A binder at this site has to suit several kinds of chemistry at once: aromatic rings, small polar side chains, exposed backbone and charges of both signs, spread over strands and loops. The target is the FAD-binding FR-type domain of flavohemoprotein B from Dictyostelium discoideum, and the binder is a 120-residue nanobody.

Target sequence: KDTREFVVDRIEEETPLIKSFYFKAYDGKEIATYIPGQYITVKITLPGDGVDVPTDKMRTYVRHYSLSDKPNDEYYRISIKKELGKNTPNGIVSNHFHNNIKVGDVVPMSVPAGDFVVN

Starting binder sequence: QVQLQESGGGLVQPGGSLRLSCAASGFNFEENFMYWVRQAPEKGLEWVSTINGNLGETYYKDSVKGRFTVSRDNAKNTLYLQMNSLKPEDAAQYYCATHLFTDDGGTQYRGQGTQVTVSS

Modelled complex:
Amino acid sequence: KDTREFVVDRIEEETPLIKSFYFKAYDGKEIATYIPGQYITVKITLPGDGVDVPTDKMRTYVRHYSLSDKPNDEYYRISIKKELGKNTPNGIVSNHFHNNIKVGDVVPMSVPAGDFVVN
Amino acid sequence: QVQLQESGGGLVQPGGSLRLSCAASGFNFEENFMYWVRQAPEKGLEWVSTINGNLGETYYKDSVKGRFTVSRDNAKNTLYLQMNSLKPEDAAQYYCATHLFTDDGGTQYRGQGTQVTVSS
């Protein structure tokens, strides 16, 4: 399914390495509620990392984040740990959120998804 | 491979207490959100409680607030649910669950469950 634009409403630093990002619909209209265990998918287009993709090329990164607050229909919260000195492709998006995303920025996100699987 | 094993269920009288445990392995327990969900006969899965990974924040369904406490012991890779003041409506199969992500989306895992019965 296509993404919908969300605006960053609030950012909280939980620890030196973890920030929580609160999103509301950019258009101000209703959002879907969710159940525990559901996640959203974020698509972020950034310059390449200079390792896998040249820095003069754009790459779209797709990441999934668990909704980290109790179920509600007012906002979506995700909590992102900054990845330092590890797998570079995974570190790019977390560092982008920590270093570059500010209140008022718009981020494309999917609706909540996910089902429980019996293991 | 992900493994979740619940225990501690049983039969209790209304007003009684039980403590559920969930032994976890096969993933980074400390960093992952853990959930308690439950299912009564002929009903769908119902969320009970969540504990966030590194943040440790806890959340509860309104009907269990003040009676249930979720906690985790990261050294033992074990999730707990302390259930006090149990009511007949709390009778259900209780599952612990987590969510692990892949490039194509996330996969949610739950254990086999442990039965909680509250006799009138």

Every structure here, and every gain, loss or tie, is estimated by computation rather than measured. Each variant is built on and compared with the incumbent, the best design so far. Numbering runs sequentially along each chain, without an antibody scheme, and residues belong to the binder unless marked as the target's. CDR1, CDR2 and CDR3 are the binder's three variable loops.

## Variant 1: position 54

What happens to binding if we go with N to L at position 54?

Prediction: It improves, and this variant becomes the incumbent. In CDR2, N54 rests against target I18, whereas L54 settles against target S79. Neighboring L55 loses its own contact with target I18. Leucine's particular nonpolar shape may fit this strand surface better than the small amide does.

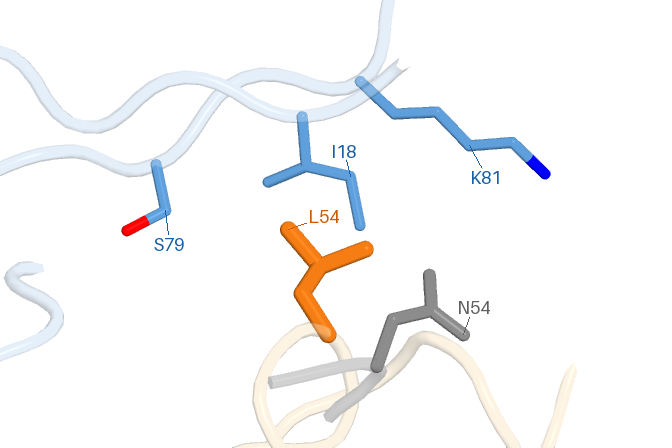
N to L at position 54, with the old side chain in gray, the new one in orange, and target I18, S79 and K81 in blue. Dashes in these pictures mark polar contacts in a single prediction; the text goes by what most predictions agree on, which may be fewer bonds.

## Variant 2: positions 31, 50 and 101

Would E to Q at position 31, T to V at position 50 and F to Y at position 101 make the binder better?

Prediction: Probably not; it looks worse. V50 sits closer against target P36, and Y101 adds a hydrogen bond to target S66. However, uncharged Q31 in CDR1 gives up a salt bridge to target K81. That loss may outweigh the additions, though the swaps are not tested separately.

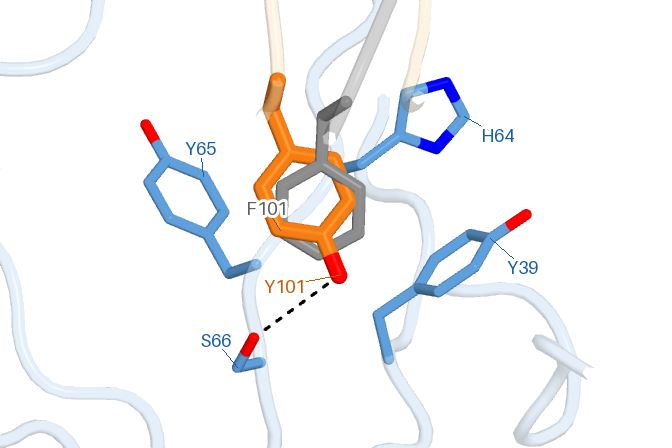
F to Y at position 101, with target Y39, H64, Y65 and S66.

## Variant 3: positions 33 and 103

Do F to L at position 33 and D to S at position 103 improve or worsen binding?

Prediction: They worsen it. The F33 ring in CDR1 lies against target S66 and S68, while leucine only grazes that area. Position 103 just brushes target H64 either way, so the missing ring is the likelier cause.

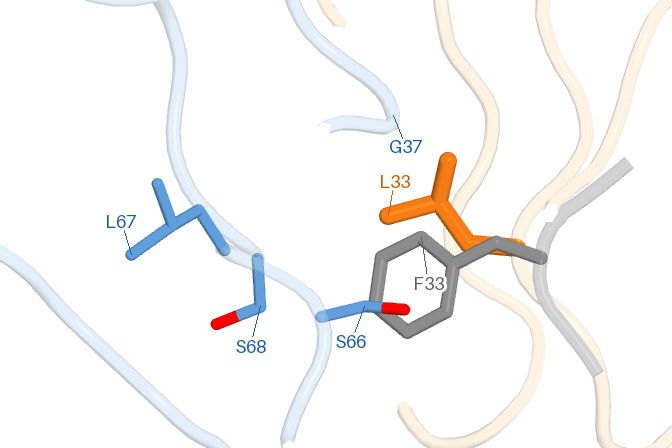
F to L at position 33, with target G37, S66, L67 and S68.

## Variant 4: positions 35, 52 and 101

Do Y to H at position 35, N to L at position 52 and F to W at position 101 impair binding?

Prediction: Yes, severely. In the incumbent, Y35 contacts target G37 and F116, N52 hydrogen-bonds to the backbone of target S68, and F101 meets target Y39 and H64. The variant cannot be placed reliably on the target, so no new contacts are available to explain the drop.

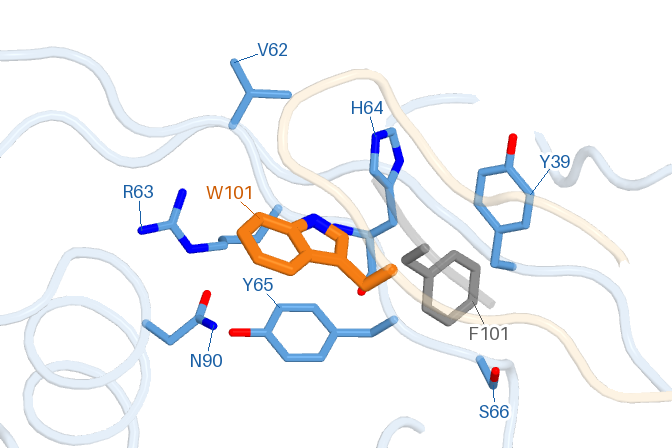
F to W at position 101, with target residues including Y39, H64 and Y65.

## Variant 5: positions 33 and 101

Is F to Y at position 33, together with F to R at position 101, a gain, a loss or neutral?

Prediction: A large loss. Both phenylalanines lie on the target, F33 at its S66 and S68, and F101 at its Y39 and H64. Burying an added hydroxyl or charge could be costly, but the variant's modelled arrangement is too uncertain to check this.

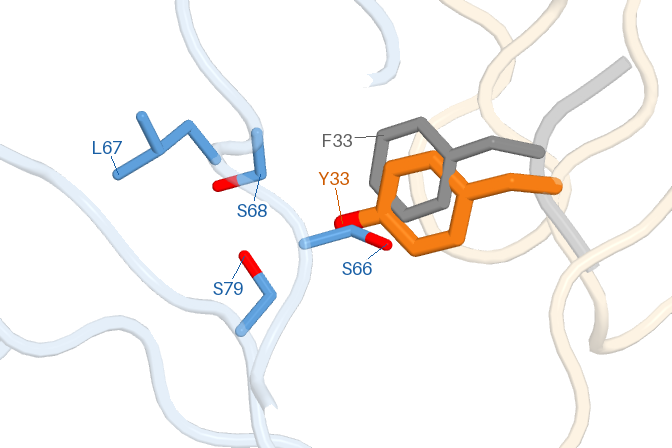
F to Y at position 33, with target S66, L67, S68 and S79.

## Variant 6: positions 54, 55 and 106

Should L to T at position 54, L to N at position 55 and G to K at position 106 leave binding worse than the incumbent's?

Prediction: Yes, worse. Both leucine contacts with target S79 disappear, although N55 hydrogen-bonds to target E14. K106 leans on target Y39 and H64 but lacks glycine's backbone hydrogen bond to the former. The binder also shifts and loses two hydrogen bonds to target S68, making blame hard to assign.

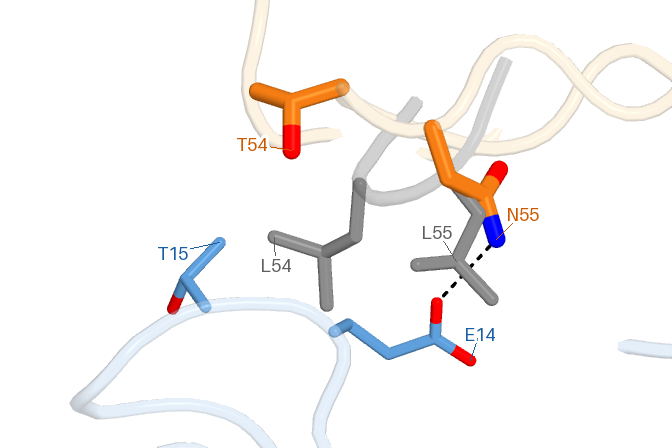
L to T at position 54 and L to N at position 55 near target E14 and T15, with the old binder overlaid on the new pose.

## Variant 7: positions 52, 54 and 105

What happens with N to Q at position 52, L to W at position 54 and G to L at position 105?

Prediction: Binding gets weaker. Q52 keeps the hydrogen bond to target S68, but bulky W54 trades target S79 for target I18 and K81, and the E31 salt bridge to that lysine is lost. L105 also gives up a backbone hydrogen bond to target H64. Either disturbance could contribute.

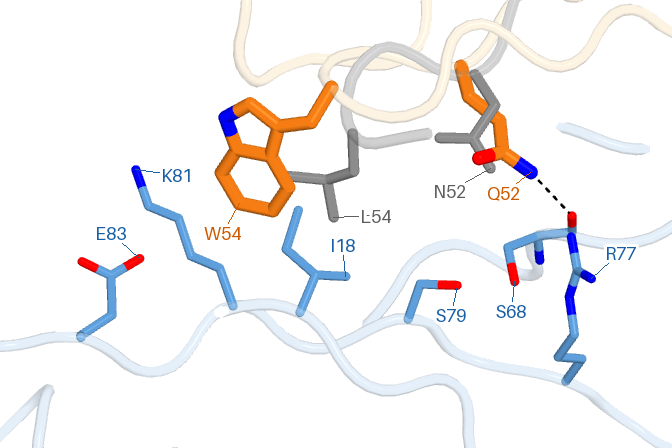
N to Q at position 52 and L to W at position 54, with target residues including I18, S68, S79 and K81.

## Variant 8: position 54

Would L to H at position 54 make the binder better?

Prediction: Probably not; it looks worse. Histidine still meets target S79 and also reaches target I18, so lost contact does not explain the result. A polar ring may simply suit this spot less well than leucine.

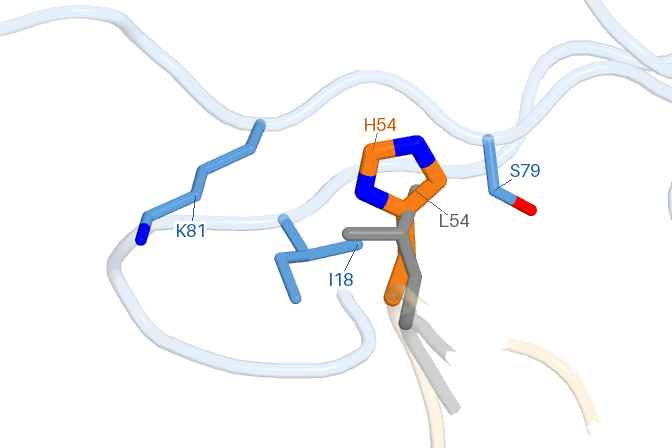
L to H at position 54, with target I18, S79 and K81.

## Variant 9: positions 28 and 101

Do N to L at position 28 and F to L at position 101 improve or worsen binding?

Prediction: Neither; the pair looks neutral, so the incumbent stays. Position 28 makes no lasting contact in either form. In CDR3, L101 preserves the packing against target Y39 and H64 and adds target Y65, suggesting that an aromatic ring is not essential here.

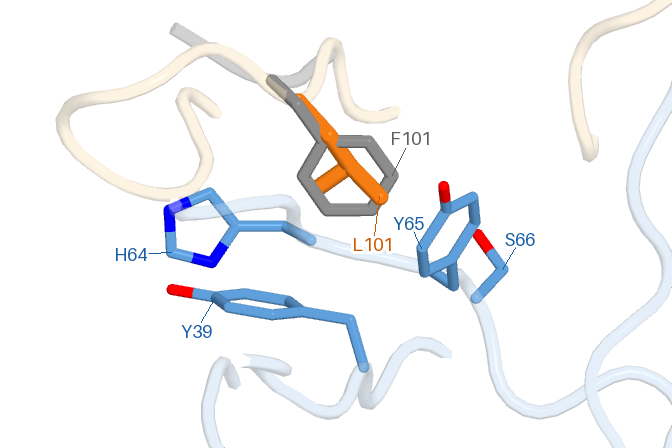
F to L at position 101, with target Y39, H64, Y65 and S66.

## Variant 10: positions 59 and 99

Do Y to E at position 59 and H to S at position 99 impair binding?

Prediction: Yes, binding is impaired. Y59 in CDR2 lies along target D69 and K70 and hydrogen-bonds to the backbone of target S68. Glutamate instead puts a negative charge beside target D69, which probably repels it. S99 loses histidine's hydrogen bond to target G37 and the binder shifts, so both swaps may matter.

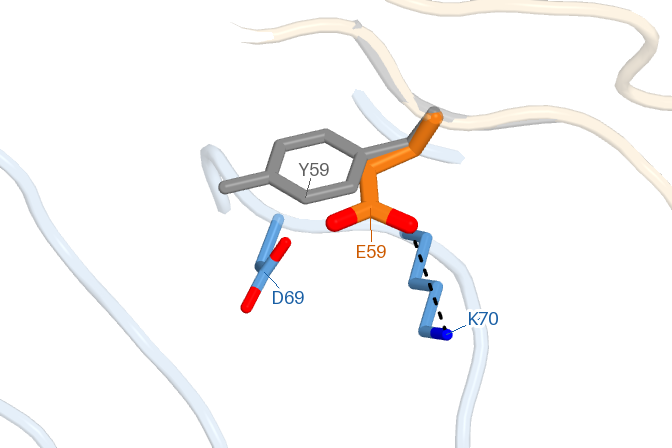
Y to E at position 59 near target D69 and K70, with the old binder overlaid on the new pose.

## Variant 11: positions 104 and 105

Gain, loss or neutral: D to Q at position 104 with G to S at position 105?

Prediction: Neutral, and neither swap is kept. Position 104 only skims target H64 before and after. S105 lacks glycine's backbone hydrogen bond to that histidine, apparently at little cost.

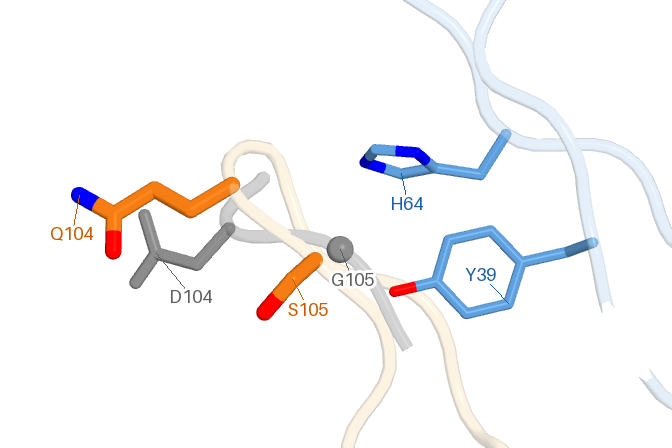
D to Q at position 104 and G to S at position 105, with target Y39 and H64.

## Variant 12: positions 55, 101 and 108

Should a variant with L to F at position 55, F to S at position 101 and Q to D at position 108 bind worse?

Prediction: No, about the same as the incumbent, which stays. F55 adds contact with target I18, and S101 replaces ring packing with a hydrogen bond to the backbone of target H64. D108 leaves target F116 and sits near the like charge of target D115. The binder shifts, pairing the backbones of L45 and target V117, and the gains and losses may cancel.

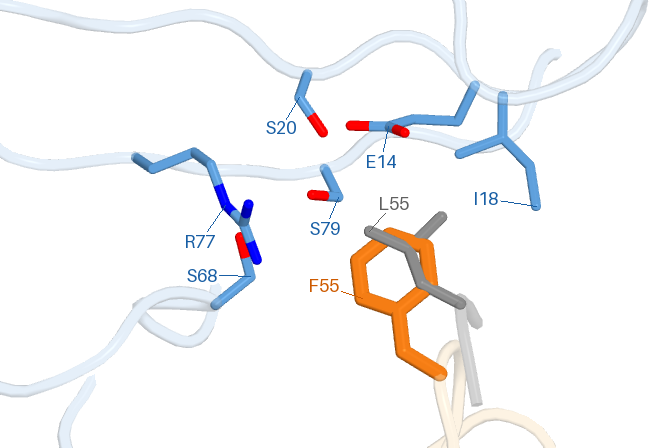
L to F at position 55, with target residues including E14, I18 and S79.

## Variant 13: positions 52 and 107

What happens to binding with N to D at position 52 and T to K at position 107?

Prediction: It improves, and both swaps enter the incumbent. D52 loses the hydrogen bond to target S68 and lightly touches target R77, whose opposite charge may attract it. Position 107 makes no persistent contact either way. Meanwhile F33 gains target G37, and the Y59 hydrogen bond moves along the target backbone from S68 to D69. Neither swap can be credited alone.

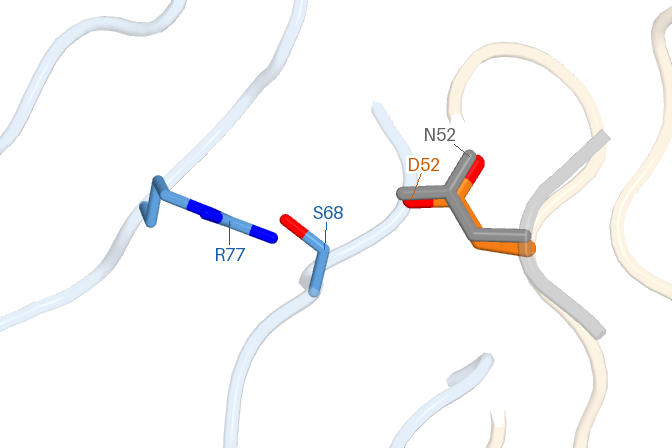
N to D at position 52, with target S68 and R77.

## Variant 14: position 59

Does Y to R at position 59 impair binding?

Prediction: Yes, greatly. Tyrosine fits against target P36, D69 and K70, with hydrogen bonds to target R77 and the backbone of target D69. Arginine gains a salt bridge to that aspartate but brings positive charge close to target R77. With both charges nearby, the site seems to prefer a neutral ring, consistent with variant 10.

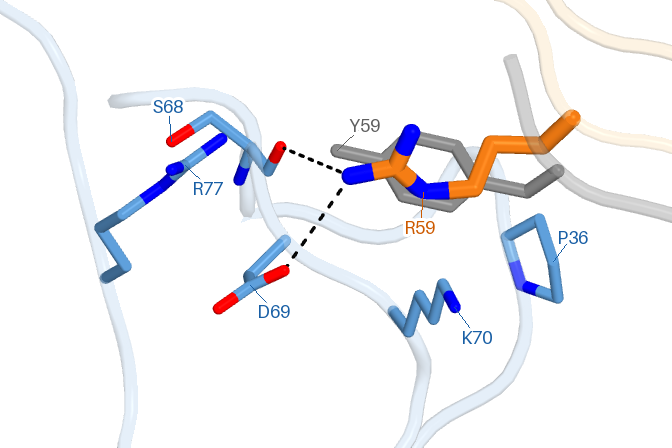
Y to R at position 59, with target P36, S68, D69, K70 and R77.

## Variant 15: position 104

Does D to E at position 104 improve or worsen binding?

Prediction: Neither; it looks neutral, and the incumbent stands. Both acids make only glancing contact with target H64, so the extra length probably has little to act on.

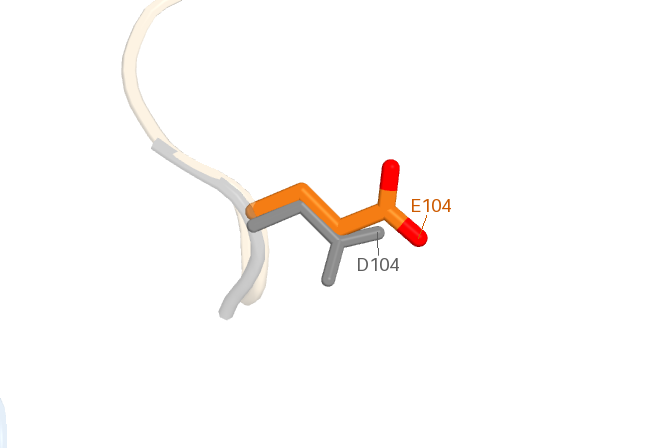
D to E at position 104, with no target residue near enough to draw.

## Variant 16: positions 35, 99 and 104

Do Y to A at position 35, H to I at position 99 and D to E at position 104 impair binding?

Prediction: No, they improve it, and all three join the incumbent. Small A35 still contacts target F116. I99 gives up the hydrogen bond to target G37, keeps target G114 and adds the rings of target Y39 and F116, natural partners for a nonpolar side chain. E104 has no stable contact and is neutral alone, so the gain probably comes from position 35, position 99 or both.

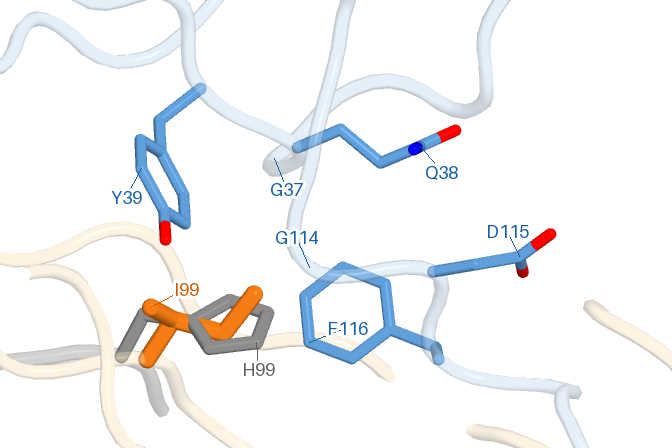
H to I at position 99, with target residues including G37, Y39, G114 and F116.

## Variant 17: positions 54 and 105

Is L to I at position 54, with G to L at position 105, a gain, a loss or neutral?

Prediction: A large loss. I54 retains target S79 and picks up target I18, which L55 loses. Position 105 remains at the fringe of target Y39 and H64, while F101 loses target Y65. These modest changes do not explain so large a drop. Branching near the backbone at 54 or losing glycine's flexibility at 105 may play a part.

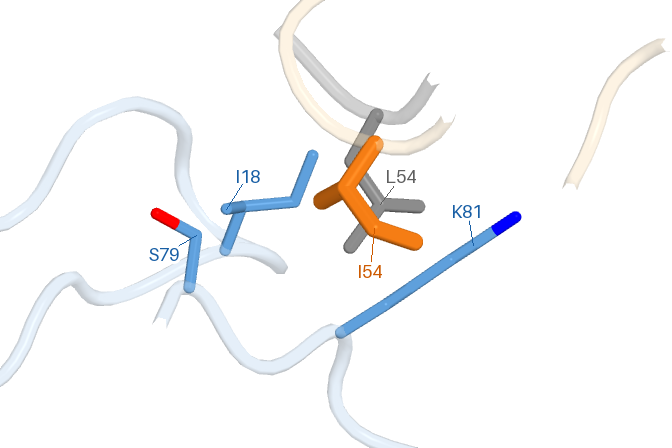
L to I at position 54, with target I18, S79 and K81.

## Variant 18: positions 54 and 59

Should a variant with L to D at position 54 and Y to G at position 59 bind worse than the incumbent?

Prediction: Yes, far worse. A charge replaces the leucine beside target S79, and glycine removes the side chain that spans target P36, S68, D69 and K70. No dependable bound structure emerges, so the share of each swap is unknown.

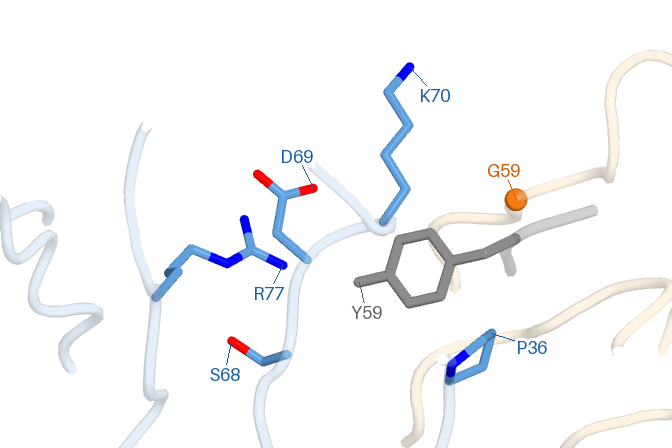
Y to G at position 59, with target P36, S68, D69, K70 and R77.

## What this target wants

The best design is variant 16, predicted to bind far better than the start. It carries A35, D52, L54, I99, E104 and K107, accumulated through variants 1, 13 and 16, and its interface is modelled with confidence.

Final binder sequence: QVQLQESGGGLVQPGGSLRLSCAASGFNFEENFMAWVRQAPEKGLEWVSTIDGLLGETYYKDSVKGRFTVSRDNAKNTLYLQMNSLKPEDAAQYYCATILFTDEGGKQYRGQGTQVTVSS

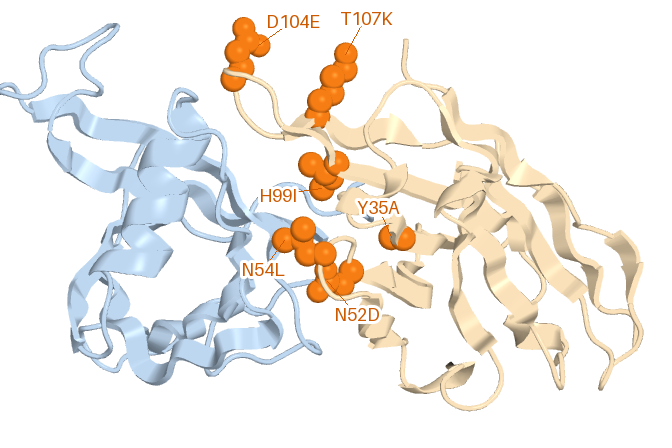
The whole final complex, with the target in pale blue, the binder in pale orange and the side chains that differ from the start as orange spheres.

In CDR2, the predictions favor leucine at 54 against target S79, and tyrosine at 59, where one neutral side chain both packs and hydrogen-bonds among target P36, D69, K70 and R77. These two preferences have the support of single swaps.

Combined swaps point less firmly to phenylalanine at 33 over target S66 to S68, glutamate at 31 opposite target K81, and small A35 with nonpolar I99 at the aromatic patch of target Y39 and F116. D52 and K107 are favored as a pair. W47 against target P36 and the E57 salt bridge to target R77 also support the modelled interface, though no variant tests them. Position 104 appears tolerant, and 101 can accept leucine.

The predictions argue against a charge or glycine at 59, against replacing F33, and against substitutes for L54, whether polar, bulky or differently branched, though most of these appear only alongside other swaps. They favor a side chain that suits all its neighbors over one that merely adds a hydrogen bond or salt bridge.